# Fitting a minibinder to a universal stress protein

An asparagine, able to both donate and accept hydrogen bonds, begins the last strand of a universal stress protein from Vagococcus acidifermentans. That strand and the neighbouring helices form the site for a 72-residue minibinder.

Target sequence: MISLKEALTLAKNIHHILVGFDGSEQSKKALKHARSLADFAVSRVTVMQVFEPSTFSPSDTIMLEAIKKFHKEEDMRVRKEIRELTKQLDFPETVTVDILTKRGTPKRDIVAYAKHHQVDLIVVGATGTHGVERVLIGSTTSYILNHAHCNVLIVK

Starting binder: MSLSFEFRGESEEEVRKIAEFALSLYEELLEEIDNDPSLSDEEKERKKEQVQTMIILMIANAAKKNVVITVD

Co-folded model of the target and the binder:
């Protein structure tokens, strides 16, 4: 049997954790789990939120500028929320905490980022902002667990 | 405080046995914590969280990259 220290010193130690975030309670729990994992050999935690595209696409320049301003304000609010949460969690100084927001397709962009940046573990909530149904695994999380190149921790 | 895992592809039998052992160890440690009369409810929760983190790390490091771990 491998001791805890031996398990943590294996050549495939977890160094970079990617947290999929959408502001749901389960995504906040996922961030707390990443914080607990950061007490061990972890050097980087990236907290990533991907906003889905707008459902309308106006051609009017004034409307396009209004949408751009709204997206910038939304990005600023979410980045502030994530910064406050990570500050409250008090990550070790040896851990780099990145906050990444972008527009795109959450399930695909999370998996692609993890692959391109050699993420060792993806941590996500079982569901996002779902209602009160008995859905155990949301569609975004289902896609991630089936397509990720690395280990996945699902937090309920 | 449930914890489970599933491999998404090929896994060496030895690796799967290590993960299964870690899960059985998790269940034993949780029960031991719950039955310890010297611990307050707050102390029990803190120790269970520490044990859960330890077990997640054991499974993830043994599995390398093809495991899905679920915690509740």
């Amino acid at each position: 049997m491998i001791s805890l220290k031996e398990a943590l010193t294996l050549a495939k130690n977890i160094h970079h954790i990617l947290v999929g975030f959408d502001g749901s309670e389960q995504s906040k729990k996922a961030l707390k789990h990443a914080r607990s994992l950061a007490d061990f050999a972890v050097s980087r935690v990236t907290v990533m939120q991907v906003f889905e595209p707008s459902t309308f696409s106006p051609s009017d320049t004034i409307m396009l500028e209004a949408i751009k301003k709204f997206h910038k304000e939304e990005d600023m609010r979410v980045r502030k929320e994530i910064r406050e949460l990570t500050k409250q969690l008090d990550f070790p100084e040896t851990v780099t905490v990145d906050i990444l927001t972008k527009r795109g397709t959450p399930k695909r962009d999370i998996v692609a980022y993890a692959k391109h940046h050699q993420v060792d573990l993806i941590v996500v909530g079982a569901t996002g902002t779902h209602g009160v149904e008995r859905v155990l695994i949301g569609s975004t999380t289902s896609y991630i667990l089936n397509h990720a190149h690395c280990n996945v921790l699902i937090v309920k | 405080m449930s914890l489970s895992f599933e491999f998404r592809g090929e896994s060496e039998e030895e690796v799967r046995k290590i993960a299964e052992f870690a899960l059985s160890l998790y269940e034993e440690l949780l029960e031991e914590i719950d039955n310890d009369p010297s611990l307050s409810d707050e102390e029990k929760e803190r120790k269970k969280e520490q044990v859960q983190t330890m077990i997640i790390l054991m499974i993830a490091n043994a599995a390398k990259k093809n495991v899905v771990i679920t915690v509740d």

All structures here are computed, and each change in binding reflects a model's assessment of the interface, not a measurement.

The binder pairs its second strand with target Val152 to Lys156 and lays its second helix against Ser36, Leu37 and Phe40. Mutations are always in the binder. Each variant is built on and compared with the reference, the best design so far.

## V71E + D72Y

Q: Binder Val71 pairs with the target strand and contacts His33, Leu153 and Val155, while Asp72 rests against Lys156. What do glutamate and tyrosine do here?

A: Predicted binding is much weaker, and the binder cannot be placed reliably. A charge among nonpolar side chains is a plausible cause, though the two mutations cannot be separated.

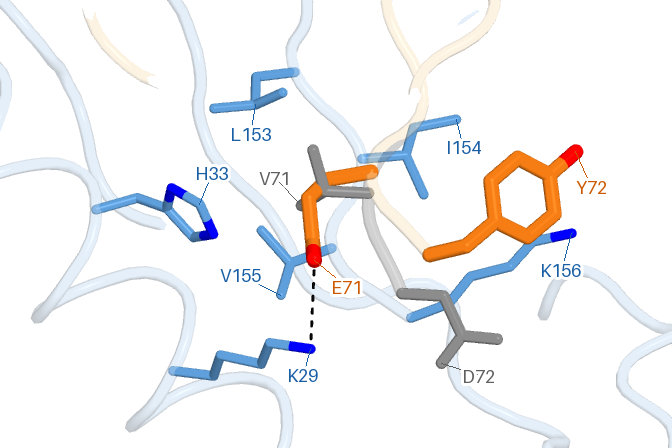
V71E + D72Y near target His33, Leu153, Val155 and Lys156, with old side chains gray, new ones orange and target residues blue. Throughout, dashed lines are the polar contacts of just the one model drawn; only those that persist from model to model count as bonds in the text.

## K65G

Q: Binder Lys65, in the loop before the second strand, hydrogen-bonds to target Asn151 through its backbone. What happens with glycine?

A: Predicted binding is stronger, and K65G joins the reference. Gly65 keeps a bond to Asn151, although the backbone-to-backbone bond and one from binder Lys64 disappear. Glycine may ease the turn.

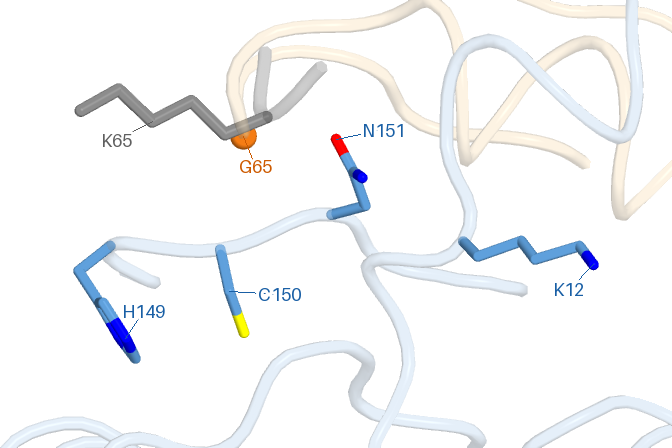
K65G beside target His149, Cys150 and Asn151.

## R8P

Q: Binder loop residue Arg8 initially bonded to the backbone of target Leu145, Ala148 and Cys150, but now only grazes Leu145 and Asn146. How does proline fare?

A: Far weaker binding is predicted, with no dependable placement. Proline cannot donate hydrogen bonds and may also distort the loop.

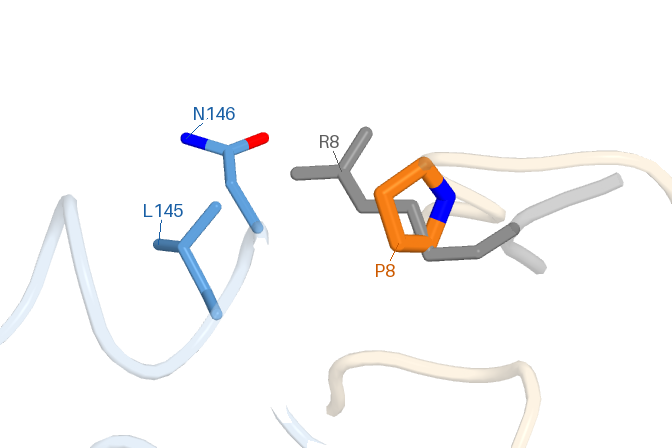
R8P with target Leu145 and Asn146.

## A63Q

Q: Binder Ala63, in the loop after the second helix, brushes target Asn151. What follows from glutamine?

A: The model predicts much weaker binding. Gln63 also just brushes Asn151, so contacts leave the drop unexplained.

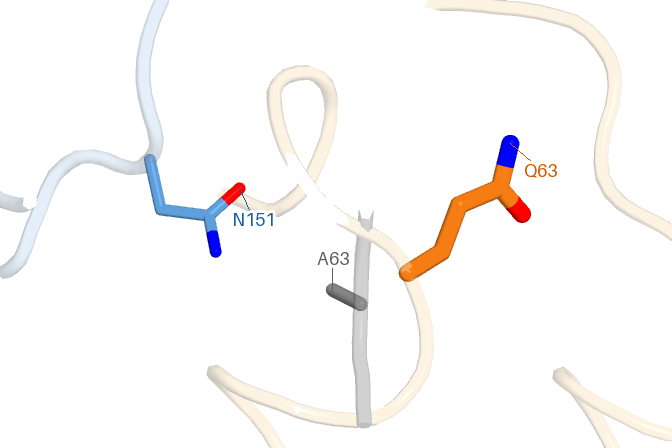
A63Q next to target Asn151.

## A62Q + T70S

Q: Binder Ala62, in the second helix, has no lasting target contact, while strand residue Thr70 lies against Ile154 and Lys156. What do glutamine and serine bring?

A: Predicted binding weakens sharply, and the complex becomes uncertain. Serine lacks a methyl group that may help cover Ile154, but either mutation could be responsible.

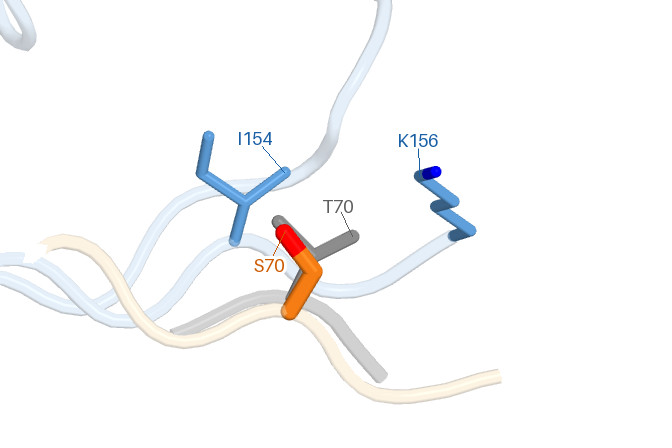
T70S with target Ile154 and Lys156.

## Q50E

Q: Binder Gln50, in the second helix, makes no steady contact with the target. Does a negative charge matter?

A: Binding is predicted to be stronger, so Q50E is carried forward. Glu50 makes no steady contact either, and binder Met54 and Met58 lose touch with target Leu4 and Ala7, respectively. Contacts do not explain the gain.

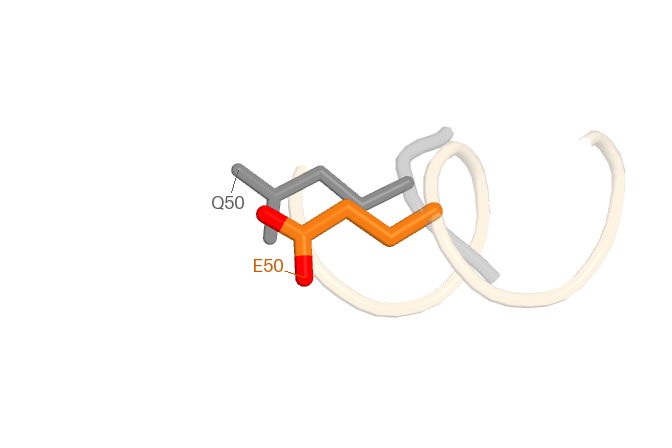
Q50E, with no target residue close enough to draw.

## V67Q

Q: Binder Val67, in the second strand, touches target Asn151 and forms backbone hydrogen bonds with it and Val152. What does glutamine change?

A: Much weaker binding is predicted. The binder sits differently, and Gln67 has no consistent target contact. Valine's preference for strands may help hold the pairing in place.

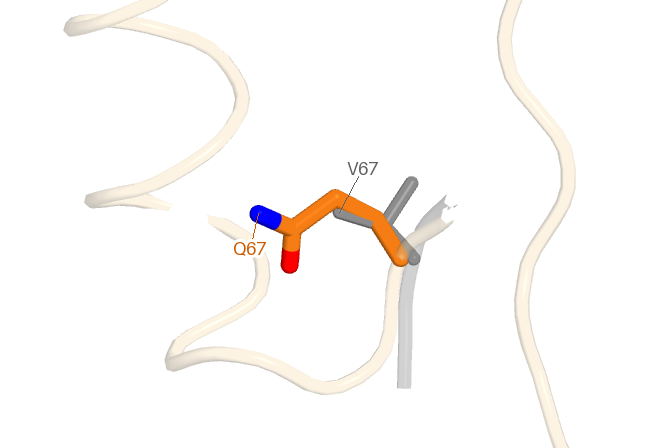
V67Q, with the old binder laid onto the new pose and no target residue close enough to draw.

## V71I

Q: Binder Val71 sits against target His33, Leu153 and Val155. What comes of adding one carbon?

A: Predicted binding is weaker. Ile71 keeps the strand pairing but loses Val155, and new bonds elsewhere to target Asn13 and Asn151 do not compensate. The space seems to fit valine better.

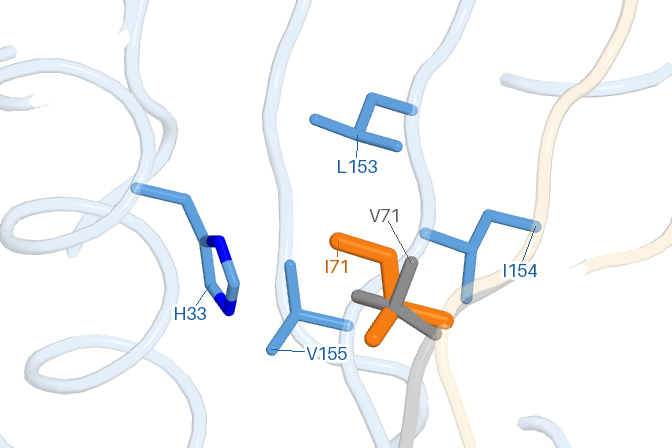
V71I among target His33, Leu153 and Val155.

## F21E + I56S

Q: Binder Phe21, in the first helix, has no regular target contact, while Ile56, in the second, leans on Leu153. How do glutamate and serine perform?

A: The pair gives weaker predicted binding. Ser56 hardly reaches Leu153, although binder Met54 and Leu57 gain contacts. Lost nonpolar cover could be the cause, as could an effect of Glu21 on the binder's fold.

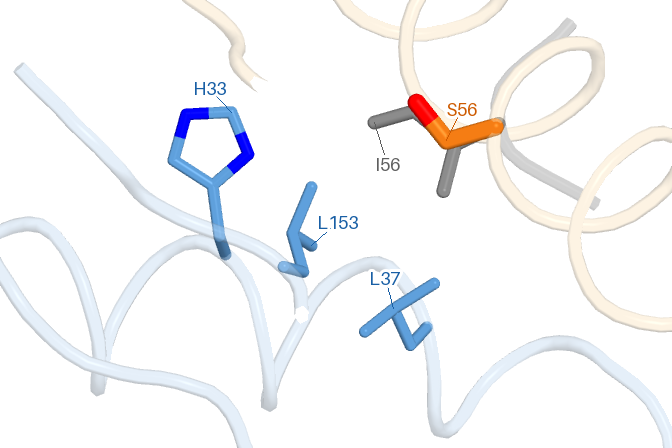
I56S near target His33, Leu37 and Leu153.

## L57T

Q: Binder Leu57, in the second helix, nestles against target Leu37 and Phe40. What is the effect of threonine?

A: Predicted binding falls steeply, and no trustworthy arrangement emerges. Threonine is shorter, more polar and less suited to helices, so it probably fills this greasy patch poorly.

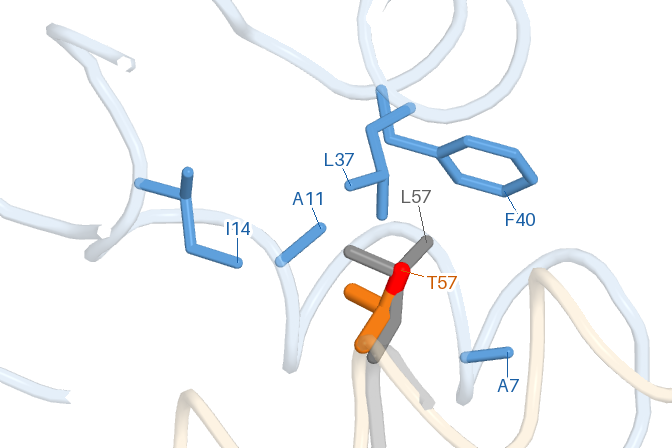
L57T with target Ile14, Leu37 and Phe40.

## M58F + I69R

Q: Binder Met58, in the second helix, touches target Ile2. Strand residue Ile69 pairs with Val152 and Ile154 and contacts Leu153. What about phenylalanine and arginine?

A: Predicted binding is far weaker, with the binder's position left in doubt. A charge against Leu153 is the likelier problem, but Phe58 is not tested alone.

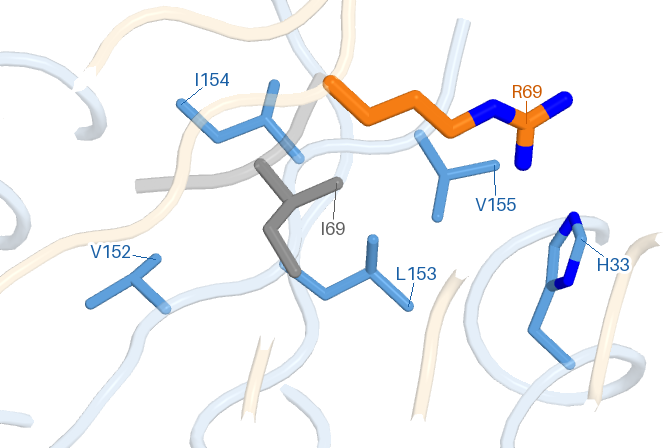
I69R beside target Val152, Leu153 and Ile154.

## I56T

Q: Binder Ile56 rests on target Leu153. How does threonine, also branched, compare?

A: Binding is predicted to be much weaker. The binder docks differently, and Thr56 makes no lasting contact. Together with the serine variant, this suggests a need for nonpolar bulk, though it does not explain why that double mutation costs less.

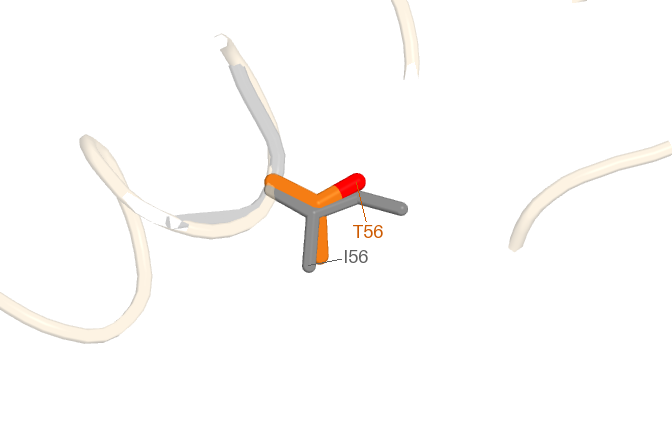
I56T, with the old binder laid onto the new pose and no target residue close enough to draw.

## N61Y

Q: Binder Asn61, late in the second helix, bonds to the backbone of target Leu10 and touches Leu10 and Ala11. What does tyrosine do?

A: Predicted binding weakens. Tyr61 contacts Leu10 and Asn13 but loses the hydrogen bond, while binder Met54 gains Leu4, Leu8 and Phe40. The ring may be too bulky beside this target loop.

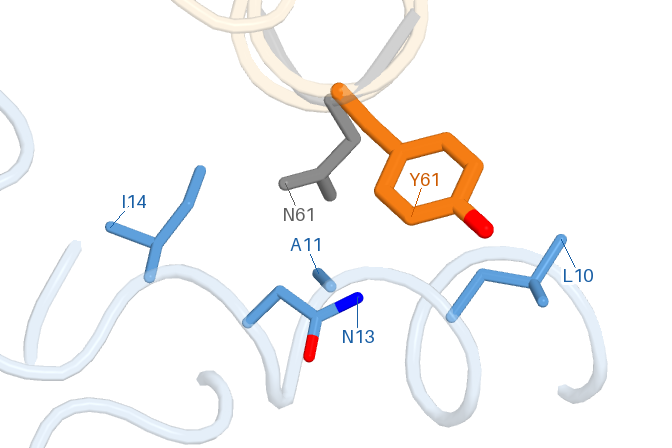
N61Y with target Leu10, Ala11 and Asn13.

## A63R

Q: Binder Ala63 has only a glancing contact with target Asn151. What happens with arginine?

A: The prediction is much weaker binding. Arg63 gains a backbone hydrogen bond to Asn151, but binder Val67 no longer nestles against that residue. Given the glutamine result, long side chains may disturb this turn.

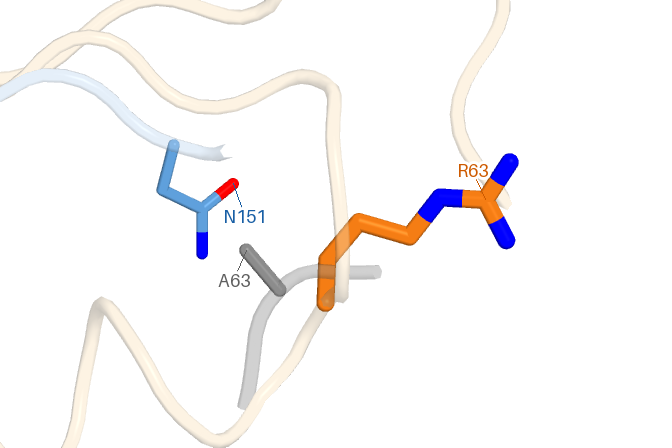
A63R next to target Asn151.

## I69V

Q: Binder Ile69 pairs with the target strand and covers Leu153. What does removing one carbon do?

A: Weaker binding is predicted. Val69 keeps the same partners, and binder Gly65 gains a backbone bond to Asn151. Contacts offer no clear explanation, though valine may fill the space less fully.

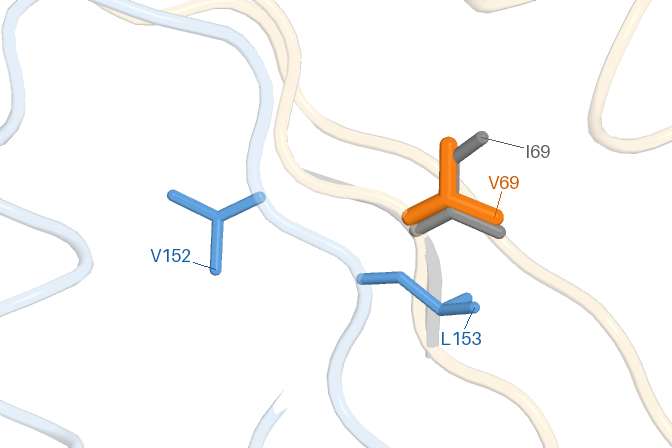
I69V with target Val152 and Leu153.

## L29E + T70V

Q: Binder Leu29, in the first helix, has no steady target contact, while Thr70 touches Ile154 and Lys156. How do glutamate and valine fare?

A: Predicted binding is stronger, and both mutations enter the reference. Val70 keeps threonine's partners, Glu29 makes no steady contact, and binder Met54 gains target Lys5, Leu8 and Phe40. A methyl in place of a hydroxyl may suit Ile154, but neither mutation can be credited alone.

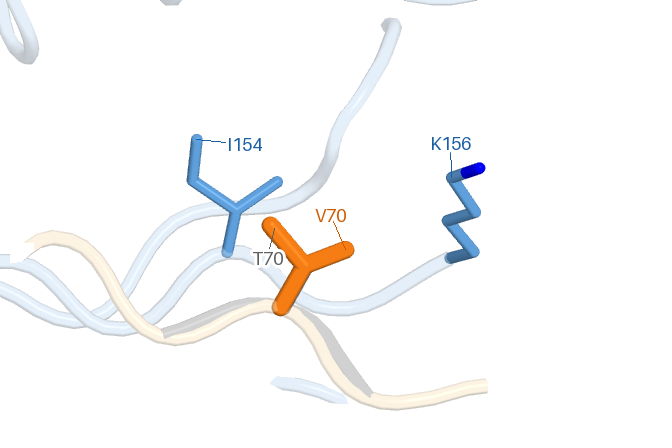
T70V against target Ile154 and Lys156.

## N61S

Q: Binder Asn61 now hydrogen-bonds to the backbone of target Ala11 and Asn13. What does serine change?

A: Predicted binding is about the same, so the reference stays. Ser61 only skims Ala11, Asn13 and Ile14, while binder Met54 loses Lys5 and Leu57 loses Leu8. Asparagine's bonds appear dispensable when the replacement is small.

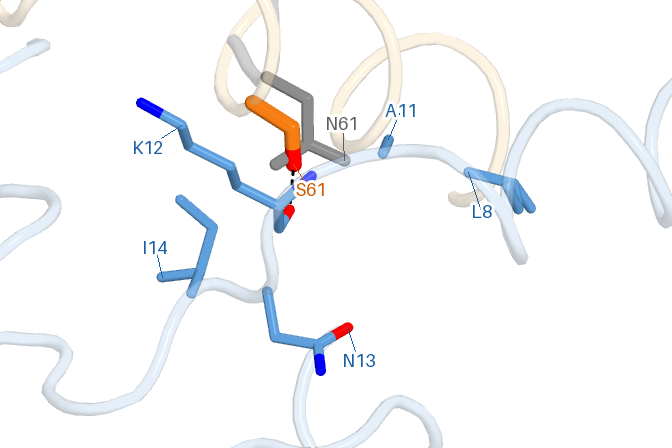
N61S near target Ala11, Asn13 and Ile14.

## R8K + N61S

Q: Binder Arg8 bonds to the backbone of target Leu145, Ala148 and Cys150, and Asn61 to that of Ala11 and Asn13. What do lysine and serine do together?

A: Predicted binding is essentially unchanged, and neither mutation is kept. Lys8 retains the bonds to Leu145 and Ala148, Ser61 bonds to Leu10 and Asn13, and binder Met54 and Leu57 shed some contacts. Lysine, also a positively charged donor, can apparently do much of arginine's job.

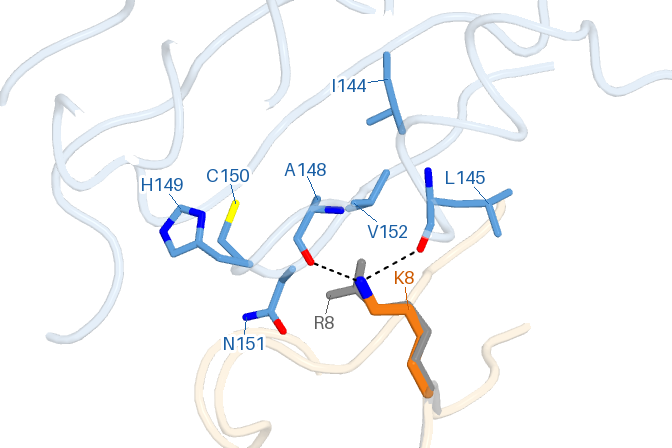
R8K with target Leu145, Ala148 and Cys150.

## What the target wants from a binder

The best design carries L29E + Q50E + K65G + T70V. Its interface is modelled with confidence, and its predicted binding is much stronger than at the start.

Final binder: MSLSFEFRGESEEEVRKIAEFALSLYEEELEEIDNDPSLSDEEKERKKEEVQTMIILMIANAAKGNVVIVVD

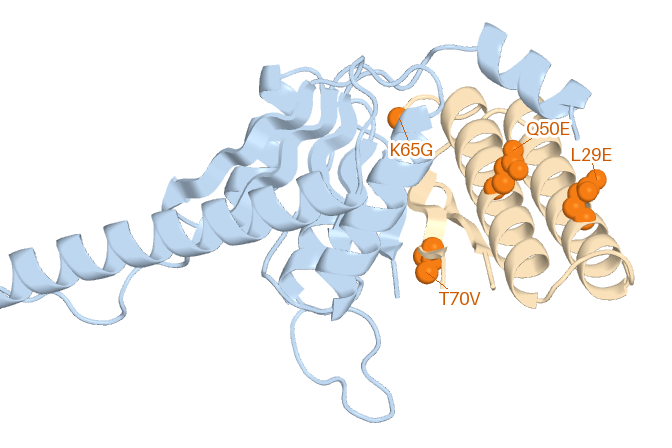
The final complex, with the target pale blue, the binder pale orange and side chains that differ from the start as orange spheres.

The predictions favor a nonpolar binder strand paired with target Val152 to Lys156, with Val67, Ile69 and Val71 along it and valine acceptable at 70. Fit matters, since even a one-carbon change at 69 or 71 weakens predicted binding. On the binder's second helix, they favor large nonpolar side chains, with Ile56 against target Leu153 and Leu57 against Leu37 and Phe40.

Around target Asn151, the binder loop works through its backbone and does best with small residues, Ala63 and Gly65. Binder position 8 suits arginine or lysine reaching the target backbone near Leu145, and position 61 accepts asparagine or serine. Glutamate at 50 is favored without a clear contact to explain it.

The changes to avoid, by these predictions, are polar or charged residues at binder positions 56, 57, 67, 69 and 71, long side chains at 63, tyrosine at 61 and proline at 8.